Researcher: The target is a transcription activator GCR1-like domain-containing protein from leotiomyceta.

Target sequence: MAANILSQYSGFQHDPNAPILEEFQRLAALRGWKAGSKRYKTTLRTCLQAESRELFRSDGRLDALQQLCRDVGVHPTPETITSCRKALQNVNVNIIDLIDSRRCGSAVETFRTRVALRNYSKMQGKIYPKQWAKSDDAIRNLLIRMW

Starting minibinder sequence: GDDDDDDDDLNKLSGEERFKLRARSDIYRIRRATREKILRLADRIAYLKKKIKKTTDKEEKKALKKALAAAEYEKKQLEKIFKELKKILKLLSQ

In silico complex, binder last:
Amino acid sequence: MAANILSQYSGFQHDPNAPILEEFQRLAALRGWKAGSKRYKTTLRTCLQAESRELFRSDGRLDALQQLCRDVGVHPTPETITSCRKALQNVNVNIIDLIDSRRCGSAVETFRTRVALRNYSKMQGKIYPKQWAKSDDAIRNLLIRMW
Amino acid sequence: GDDDDDDDDLNKLSGEERFKLRARSDIYRIRRATREKILRLADRIAYLKKKIKKTTDKEEKKALKKALAAAEYEKKQLEKIFKELKKILKLLSQ
């Protein structure tokens, strides 16, 4: 079942068109999960990993990689899988913004440096720890910089 | 009962707050569709610009420039809509 993990909670009317962190925070408030608690962090990790897995499940298909290129502003889209992967390797983008571009059409800003991306991610409260990414082969293989 | 757990999220909201949540959801859906169209047009515009530079036939080049102008106009109109959707979302978040 390709169900979003947030839609599995009784009493929570998940909106798949809303920003992912807003929906998670609504769920956490409903369930009384304190920010910083183990339950909060573990559930957030699982939620964000599932969403990012959907983004990168398309690796190996040309049209899916071309869509990722369009999402991050690579124009015109490259014509081969190899060139798409190469173009994506040099992109610094916040993965939560990328998730939300698919969920609710939020704009995706790219950054010239990892430092700029990190600062943006901290300022926006959109942190995706590196150790969460290490457990996802698709993210690791594309080398997209996300904080 | 079971109904108490299923309704906790909505039972804490006023009618105005529930309306805002529904309105926000609809606007997000429309914004997503609008953004996708803008991105596809940006890609088409880049492609057309590249092809125009490589085209030597005068009539083919003229047709490509016409297609480019149409794509640029459409993208501009969608960008106006996208900006208005952002404004509406800010109002619904207050």

Modeller: Every structure and change in binding described here is a prediction rather than a measurement.

Researcher: Does mutating the binder's arginine 32 to glycine improve, impair or maintain binding?

Modeller: It is predicted to impair it severely. From the binder's second helix, Arg32 hydrogen-bonds to the target's Asn17 and Arg103 backbone and rests against Cys104 and Gly105. Glycine has no side chain to do this and tends to weaken helices. No reliable complex emerges, so the starting design remains the parent.

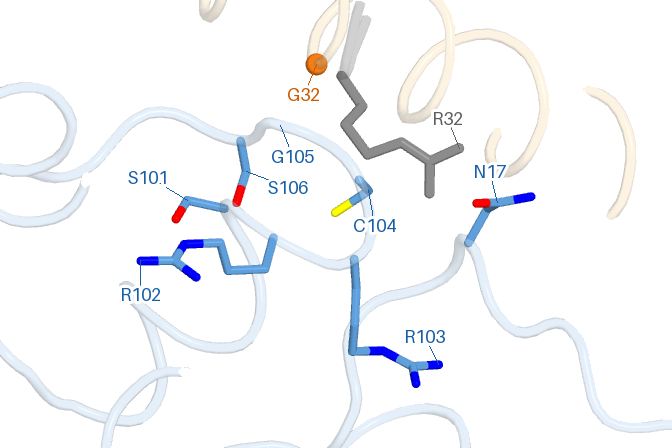
Arginine 32 to glycine near Asn17 and Arg103 to Gly105, with the old side chain gray, the new one orange and target residues blue. In every panel, a dashed line is a polar contact in that particular model; the discussion ignores those that don't recur across predictions.

Researcher: Are glutamate 36 to glutamine and leucine 39 to isoleucine, together on that helix, neutral?

Modeller: No, the pair is predicted to be detrimental and is dropped. Neither residue at 36 makes a lasting contact, and Ile39 lies against the target's Arg70 as leucine does. Elsewhere, the binder's Phe82 gains contact with the target's Gly105, but its Arg31 and Arg32 lose theirs, and Arg31 also leaves Ser106. Neither mutation can be singled out.

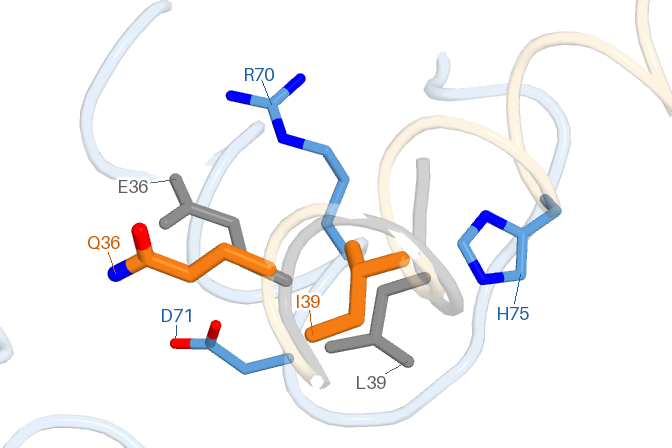
Glutamate 36 to glutamine and leucine 39 to isoleucine, near the target's Arg70, Asp71 and His75.

Researcher: Does arginine 29 to tyrosine loosen the binder's hold?

Modeller: Yes, the predicted hold weakens, so the parent stays. Both side chains only graze the target's Asn17, but the binder's Arg31 loses its hydrogen bond to the Cys104 backbone and its packing against Gly105 and Ser106. The bulky ring may shift how the helix sits.

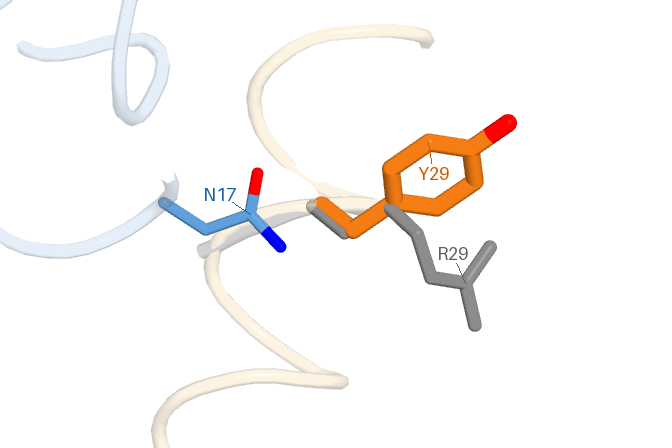
Arginine 29 to tyrosine beside the target's Asn17.

Researcher: Which way do arginine 32 to lysine and alanine 42 to glycine move binding?

Modeller: Sharply downward in the prediction, and both are discarded. Lys32 still touches the target's Cys104, but trades the Asn17 and Arg103 hydrogen bonds for one to the Arg102 backbone. Gly42 loses alanine's contact with the target's His75, and the binder's Arg31 again lets go. Lysine may be unable to bridge partners as arginine's branched tip does, though the glycine could share the blame.

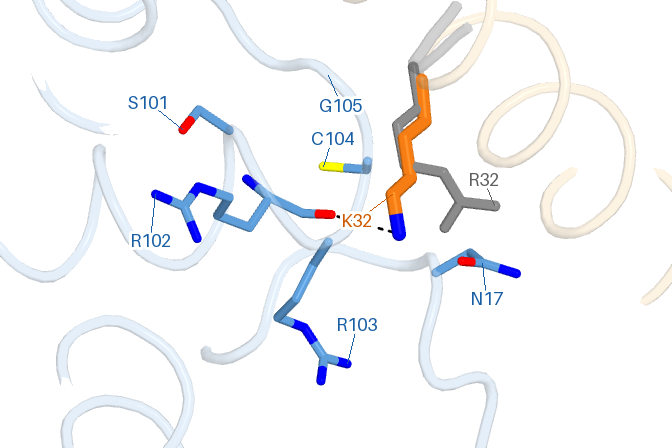
Arginine 32 to lysine near the target's Asn17 and Ser101 to Gly105.

Researcher: Does serine 25 to glutamine enhance binding?

Modeller: No, predicted binding falls steeply, and serine stays. Ser25, early in the second helix, hydrogen-bonds to the target's Asp15. With glutamine there is no dependable bound arrangement, perhaps because it is too long for a gap that suits a short hydroxyl side chain.

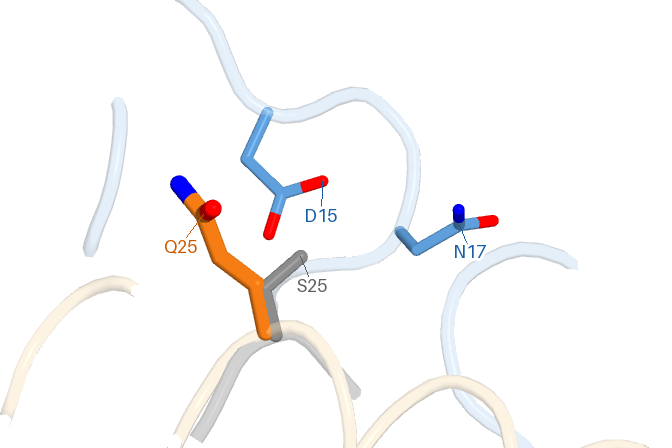
Serine 25 to glutamine beside the target's Asp15 and Asn17.

Researcher: How do arginine 22 to tyrosine and leucine 78 to tyrosine affect affinity?

Modeller: Predicted affinity increases, making this the new parent. Neither position, the latter in the third helix, steadily touches the target before or after. The binder's Ser25 gains a hydrogen bond to Asn17 and its Arg35 a salt bridge to Asp71, while Arg32 leaves the target's Gly105 and Arg35 leaves Ala107. The effect seems indirect, and neither tyrosine can be credited alone.

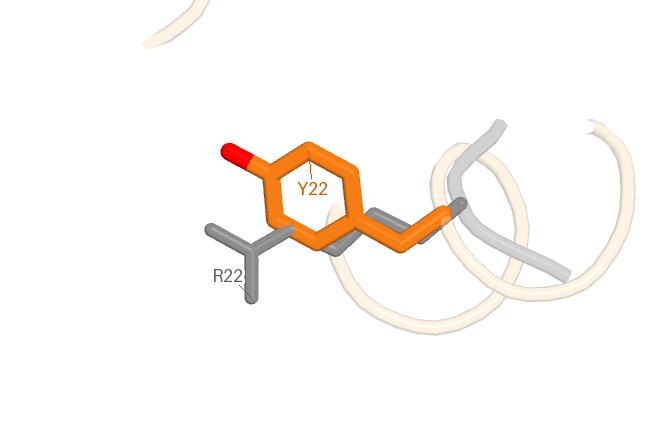
Arginine 22 to tyrosine, with no target residue close enough to draw.

Researcher: What is your estimate for phenylalanine 82 to tyrosine?

Modeller: It likely improves binding, and it joins the parent. From the third helix, Phe82 only brushes the target's Gly105 and Ala107, whereas Tyr82 hydrogen-bonds to the backbone of both. The added hydroxyl appears to satisfy exposed polar groups on this loop, outweighing the loss of the salt bridge from the binder's Arg35 to Asp71.

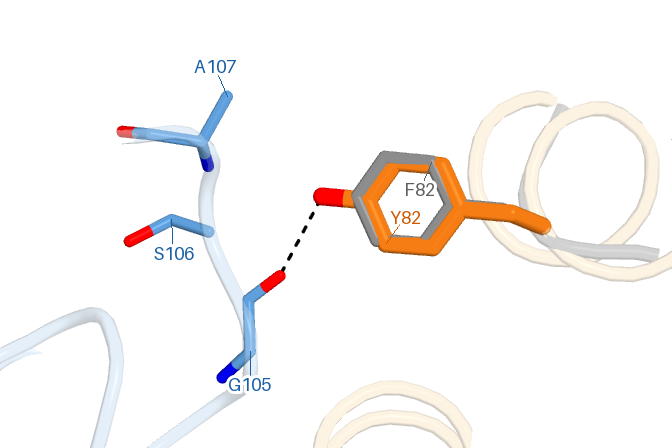
Phenylalanine 82 to tyrosine beside the target's Gly105, Ser106 and Ala107.

Researcher: Is serine 25 to glutamine neutral in this parent?

Modeller: No, it is predicted to be detrimental and is left out. Serine's hydrogen bonds to the target's Asp15 and Asn17 give way to simple packing against Asp15. The binder's Asp9 and Leu10 lose contacts with Gly11 and Gln13, and its Arg32 loses the bond to Arg103. Again, the longer side chain seems to hold the surfaces apart.

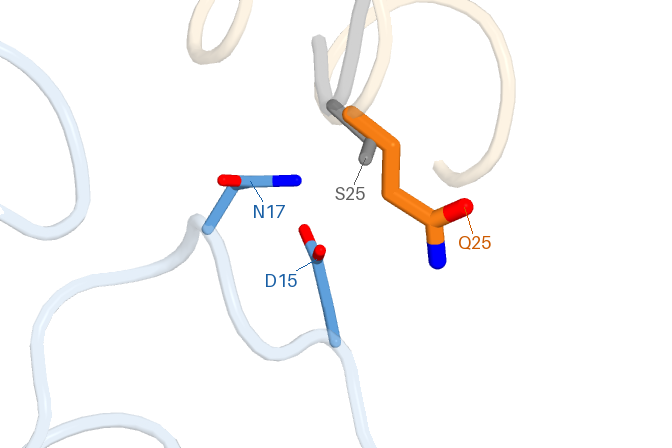
Serine 25 to glutamine near the target's Asp15 and Asn17.

Researcher: Do arginine 29 to alanine and serine 93 to lysine reduce the hold?

Modeller: No, the modelled hold is about the same, and the parent is unchanged. Ala29 grazes the target's Asn17 as arginine does. Near the binder's C-terminus, where serine has no regular partner, Lys93 forms a salt bridge with the target's Glu22. Arg29 looks dispensable, though the two effects could be cancelling.

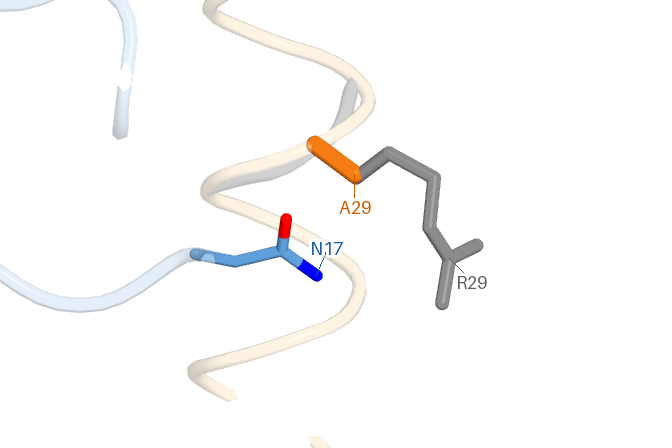
Arginine 29 to alanine beside the target's Asn17.

Researcher: In what direction does leucine 39 to isoleucine alone move binding?

Modeller: Predicted binding stays put, so leucine remains. Either side chain rests on the target's Arg70, presumably against its hydrocarbon stem. The binder's Arg35 regains its salt bridge to Asp71 without evident benefit.

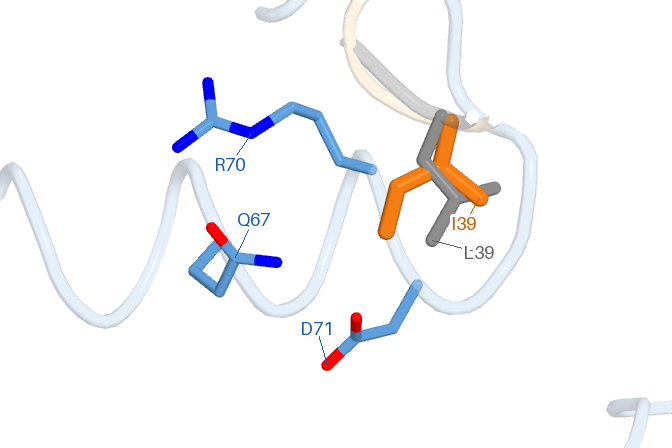
Leucine 39 to isoleucine near the target's Gln67, Arg70 and Asp71.

Researcher: Does tyrosine 47 to tryptophan enhance binding?

Modeller: No, computed binding is essentially unaltered, and tyrosine stays. Far along the second helix, both rings only skim the target's Pro76, so the larger one apparently finds nothing more to cover.

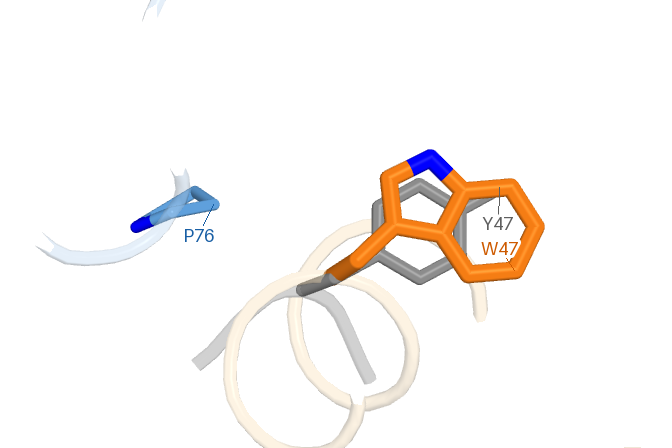
Tyrosine 47 to tryptophan beside the target's Pro76.

Researcher: Evaluate glutamate 36 to glutamine by itself.

Modeller: There is no discernible effect on predicted affinity, so it is not kept. Gln36 adds a hydrogen bond to the target's Gln67, but an exposed bond may gain little over bonding to water. Both mutations from the second round are thus tolerated singly in this parent, which leaves their joint loss in the starting design unexplained.

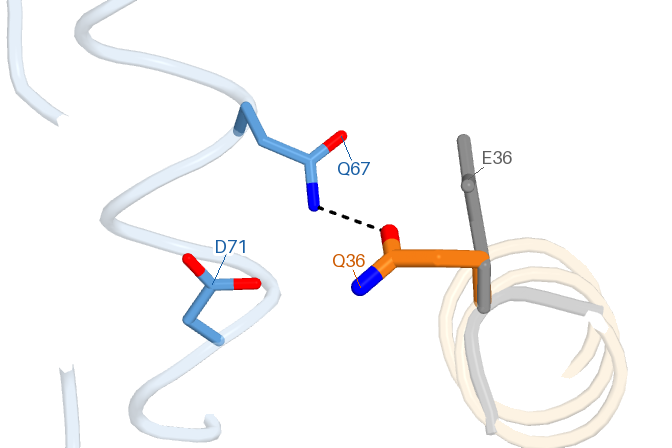
Glutamate 36 to glutamine near the target's Gln67 and Asp71.

Researcher: What do you expect from arginine 32 to glutamate with tyrosine 82 to asparagine?

Modeller: They likely impair binding badly, and the parent stands. No credible complex is predicted. Glutamate cannot donate Arg32's hydrogen bonds to the target's Asn17 and Arg103, and asparagine is probably too short to reach Gly105 and Ala107 as Tyr82 does. Either loss could contribute.

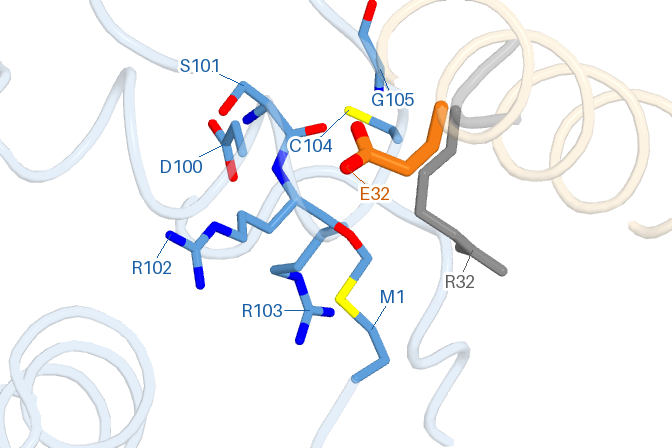
Arginine 32 to glutamate, overlaid on the parent's pose, near the target's Asp100 to Gly105.

Researcher: Is tyrosine 47 to tryptophan with serine 93 to lysine a neutral change?

Modeller: Yes, it is predicted to be neutral, and neither is adopted. Trp47 lightly touches the target's Glu79 as well as Pro76. Lys93 has no lasting partner this time, suggesting that its earlier salt bridge is unreliable.

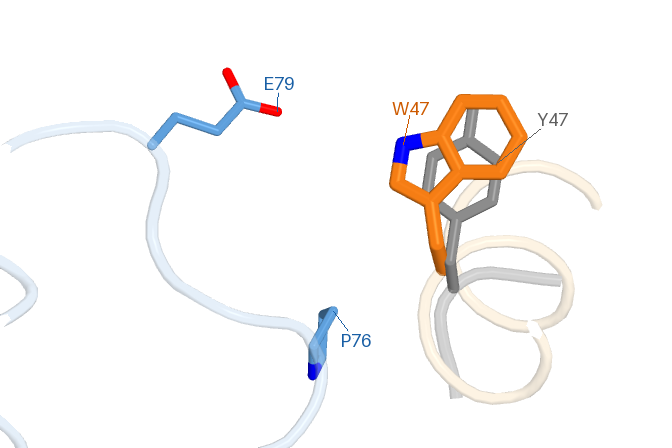
Tyrosine 47 to tryptophan near the target's Pro76 and Glu79.

Researcher: Do arginine 31 to tryptophan and arginine 32 to glutamate weaken the hold?

Modeller: Yes, the predicted hold is greatly reduced, with no trustworthy pose, so both arginines stay. Together they clasp the target from Arg102 to Ser106, donating hydrogen bonds to its backbone. A rigid ring and an acid seem poor substitutes, although the tryptophan's own effect is unknown.

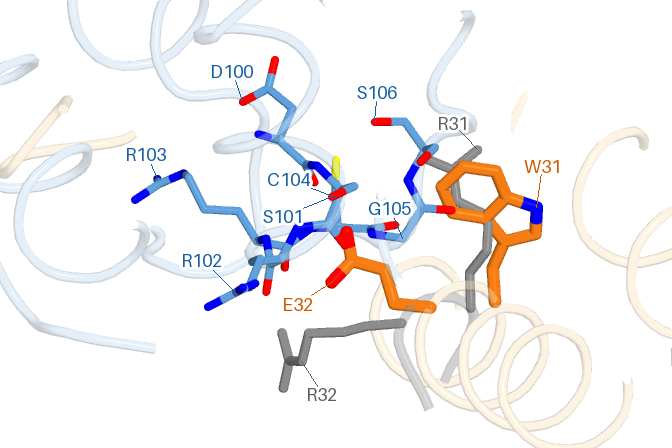
Arginine 31 to tryptophan and arginine 32 to glutamate, overlaid on the parent's pose, near the target's Asp100 to Ser106.

Researcher: Where do aspartate 7 to serine and tyrosine 28 to proline take binding?

Modeller: Far downward in the prediction, with no convincing complex, and neither is kept. Asp7, in the binder's first helix, hardly touches the target's Gly11, while Tyr28 nestles against Asn17, Ala18, Pro19 and Cys104. Proline removes that ring and tends to break helices, making it the likelier cause, though the pair cannot prove it.

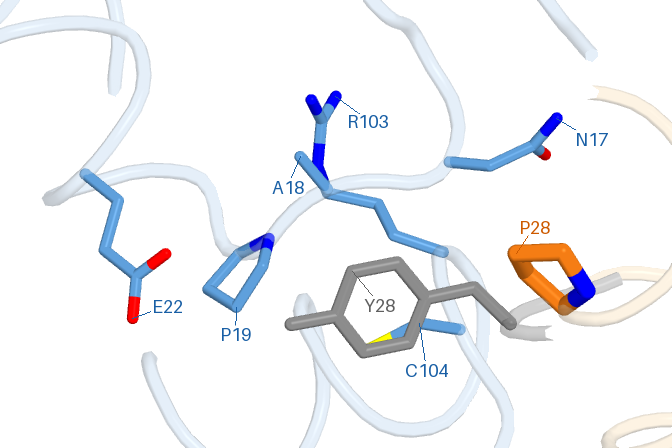
Tyrosine 28 to proline near the target's Asn17, Ala18, Pro19 and Cys104.

Researcher: Does leucine 39 to glutamate enhance binding?

Modeller: No, it reduces predicted binding, and leucine stays. Glu39 hydrogen-bonds to the target's His75 but gives up the packing on Arg70. The binder's Asp43 also gains a bond to His75, and its Arg32 shifts contact from Arg103 to Gly105. Since isoleucine alone is tolerated, this spot seems to prefer a nonpolar side chain, and the target's nearby Asp71 may repel an acid.

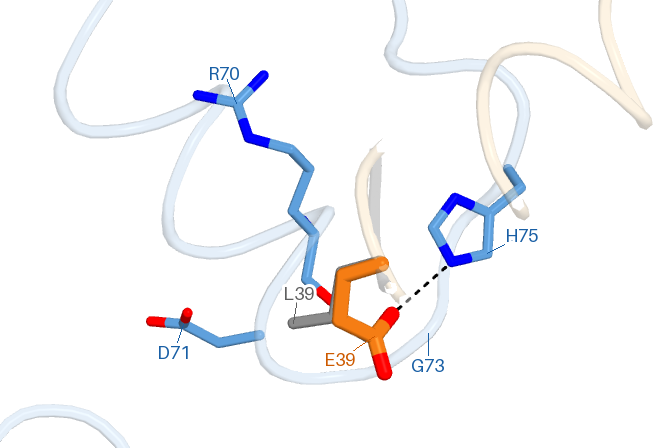
Leucine 39 to glutamate near the target's Arg70, Asp71 and His75.

Researcher: Which design is best overall?

Modeller: The one carrying arginine 22 to tyrosine, leucine 78 to tyrosine and phenylalanine 82 to tyrosine. It is predicted to bind far better than the start, with a confidently modelled interface.

Its sequence is: GDDDDDDDDLNKLSGEERFKLYARSDIYRIRRATREKILRLADRIAYLKKKIKKTTDKEEKKALKKALAAAEYEKKQYEKIYKELKKILKLLSQ

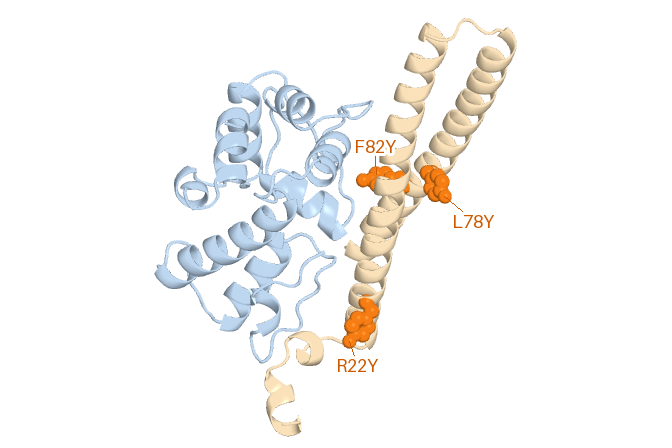
The whole final complex, with the target pale blue, the binder pale orange and side chains that differ from the start as orange spheres.

Researcher: What does this target want from a binder?

Modeller: The predictions favor hydrogen-bond donors aimed at the target's backbone from Arg103 to Ala107, supplied by the binder's Arg31, Arg32 and Tyr82. Facing the target's loop from Asp15 to Pro19, they favor a small polar serine at binder position 25 and, less directly shown, a ring at 28.

Further along, the binder's position 39 suits leucine or isoleucine against the target's Arg70, while its Ala42, Asp43 and Ala46 cover His75 to Thr77. The tyrosines at 22 and 78 help as a pair, apparently indirectly.

The predictions argue against replacing Arg32, lengthening Ser25, or placing tyrosine at 29 or an acid at 39, and probably against glycine or proline in the binding helix. Extra peripheral contacts from binder positions 36, 47 and 93 bring no clear predicted gain.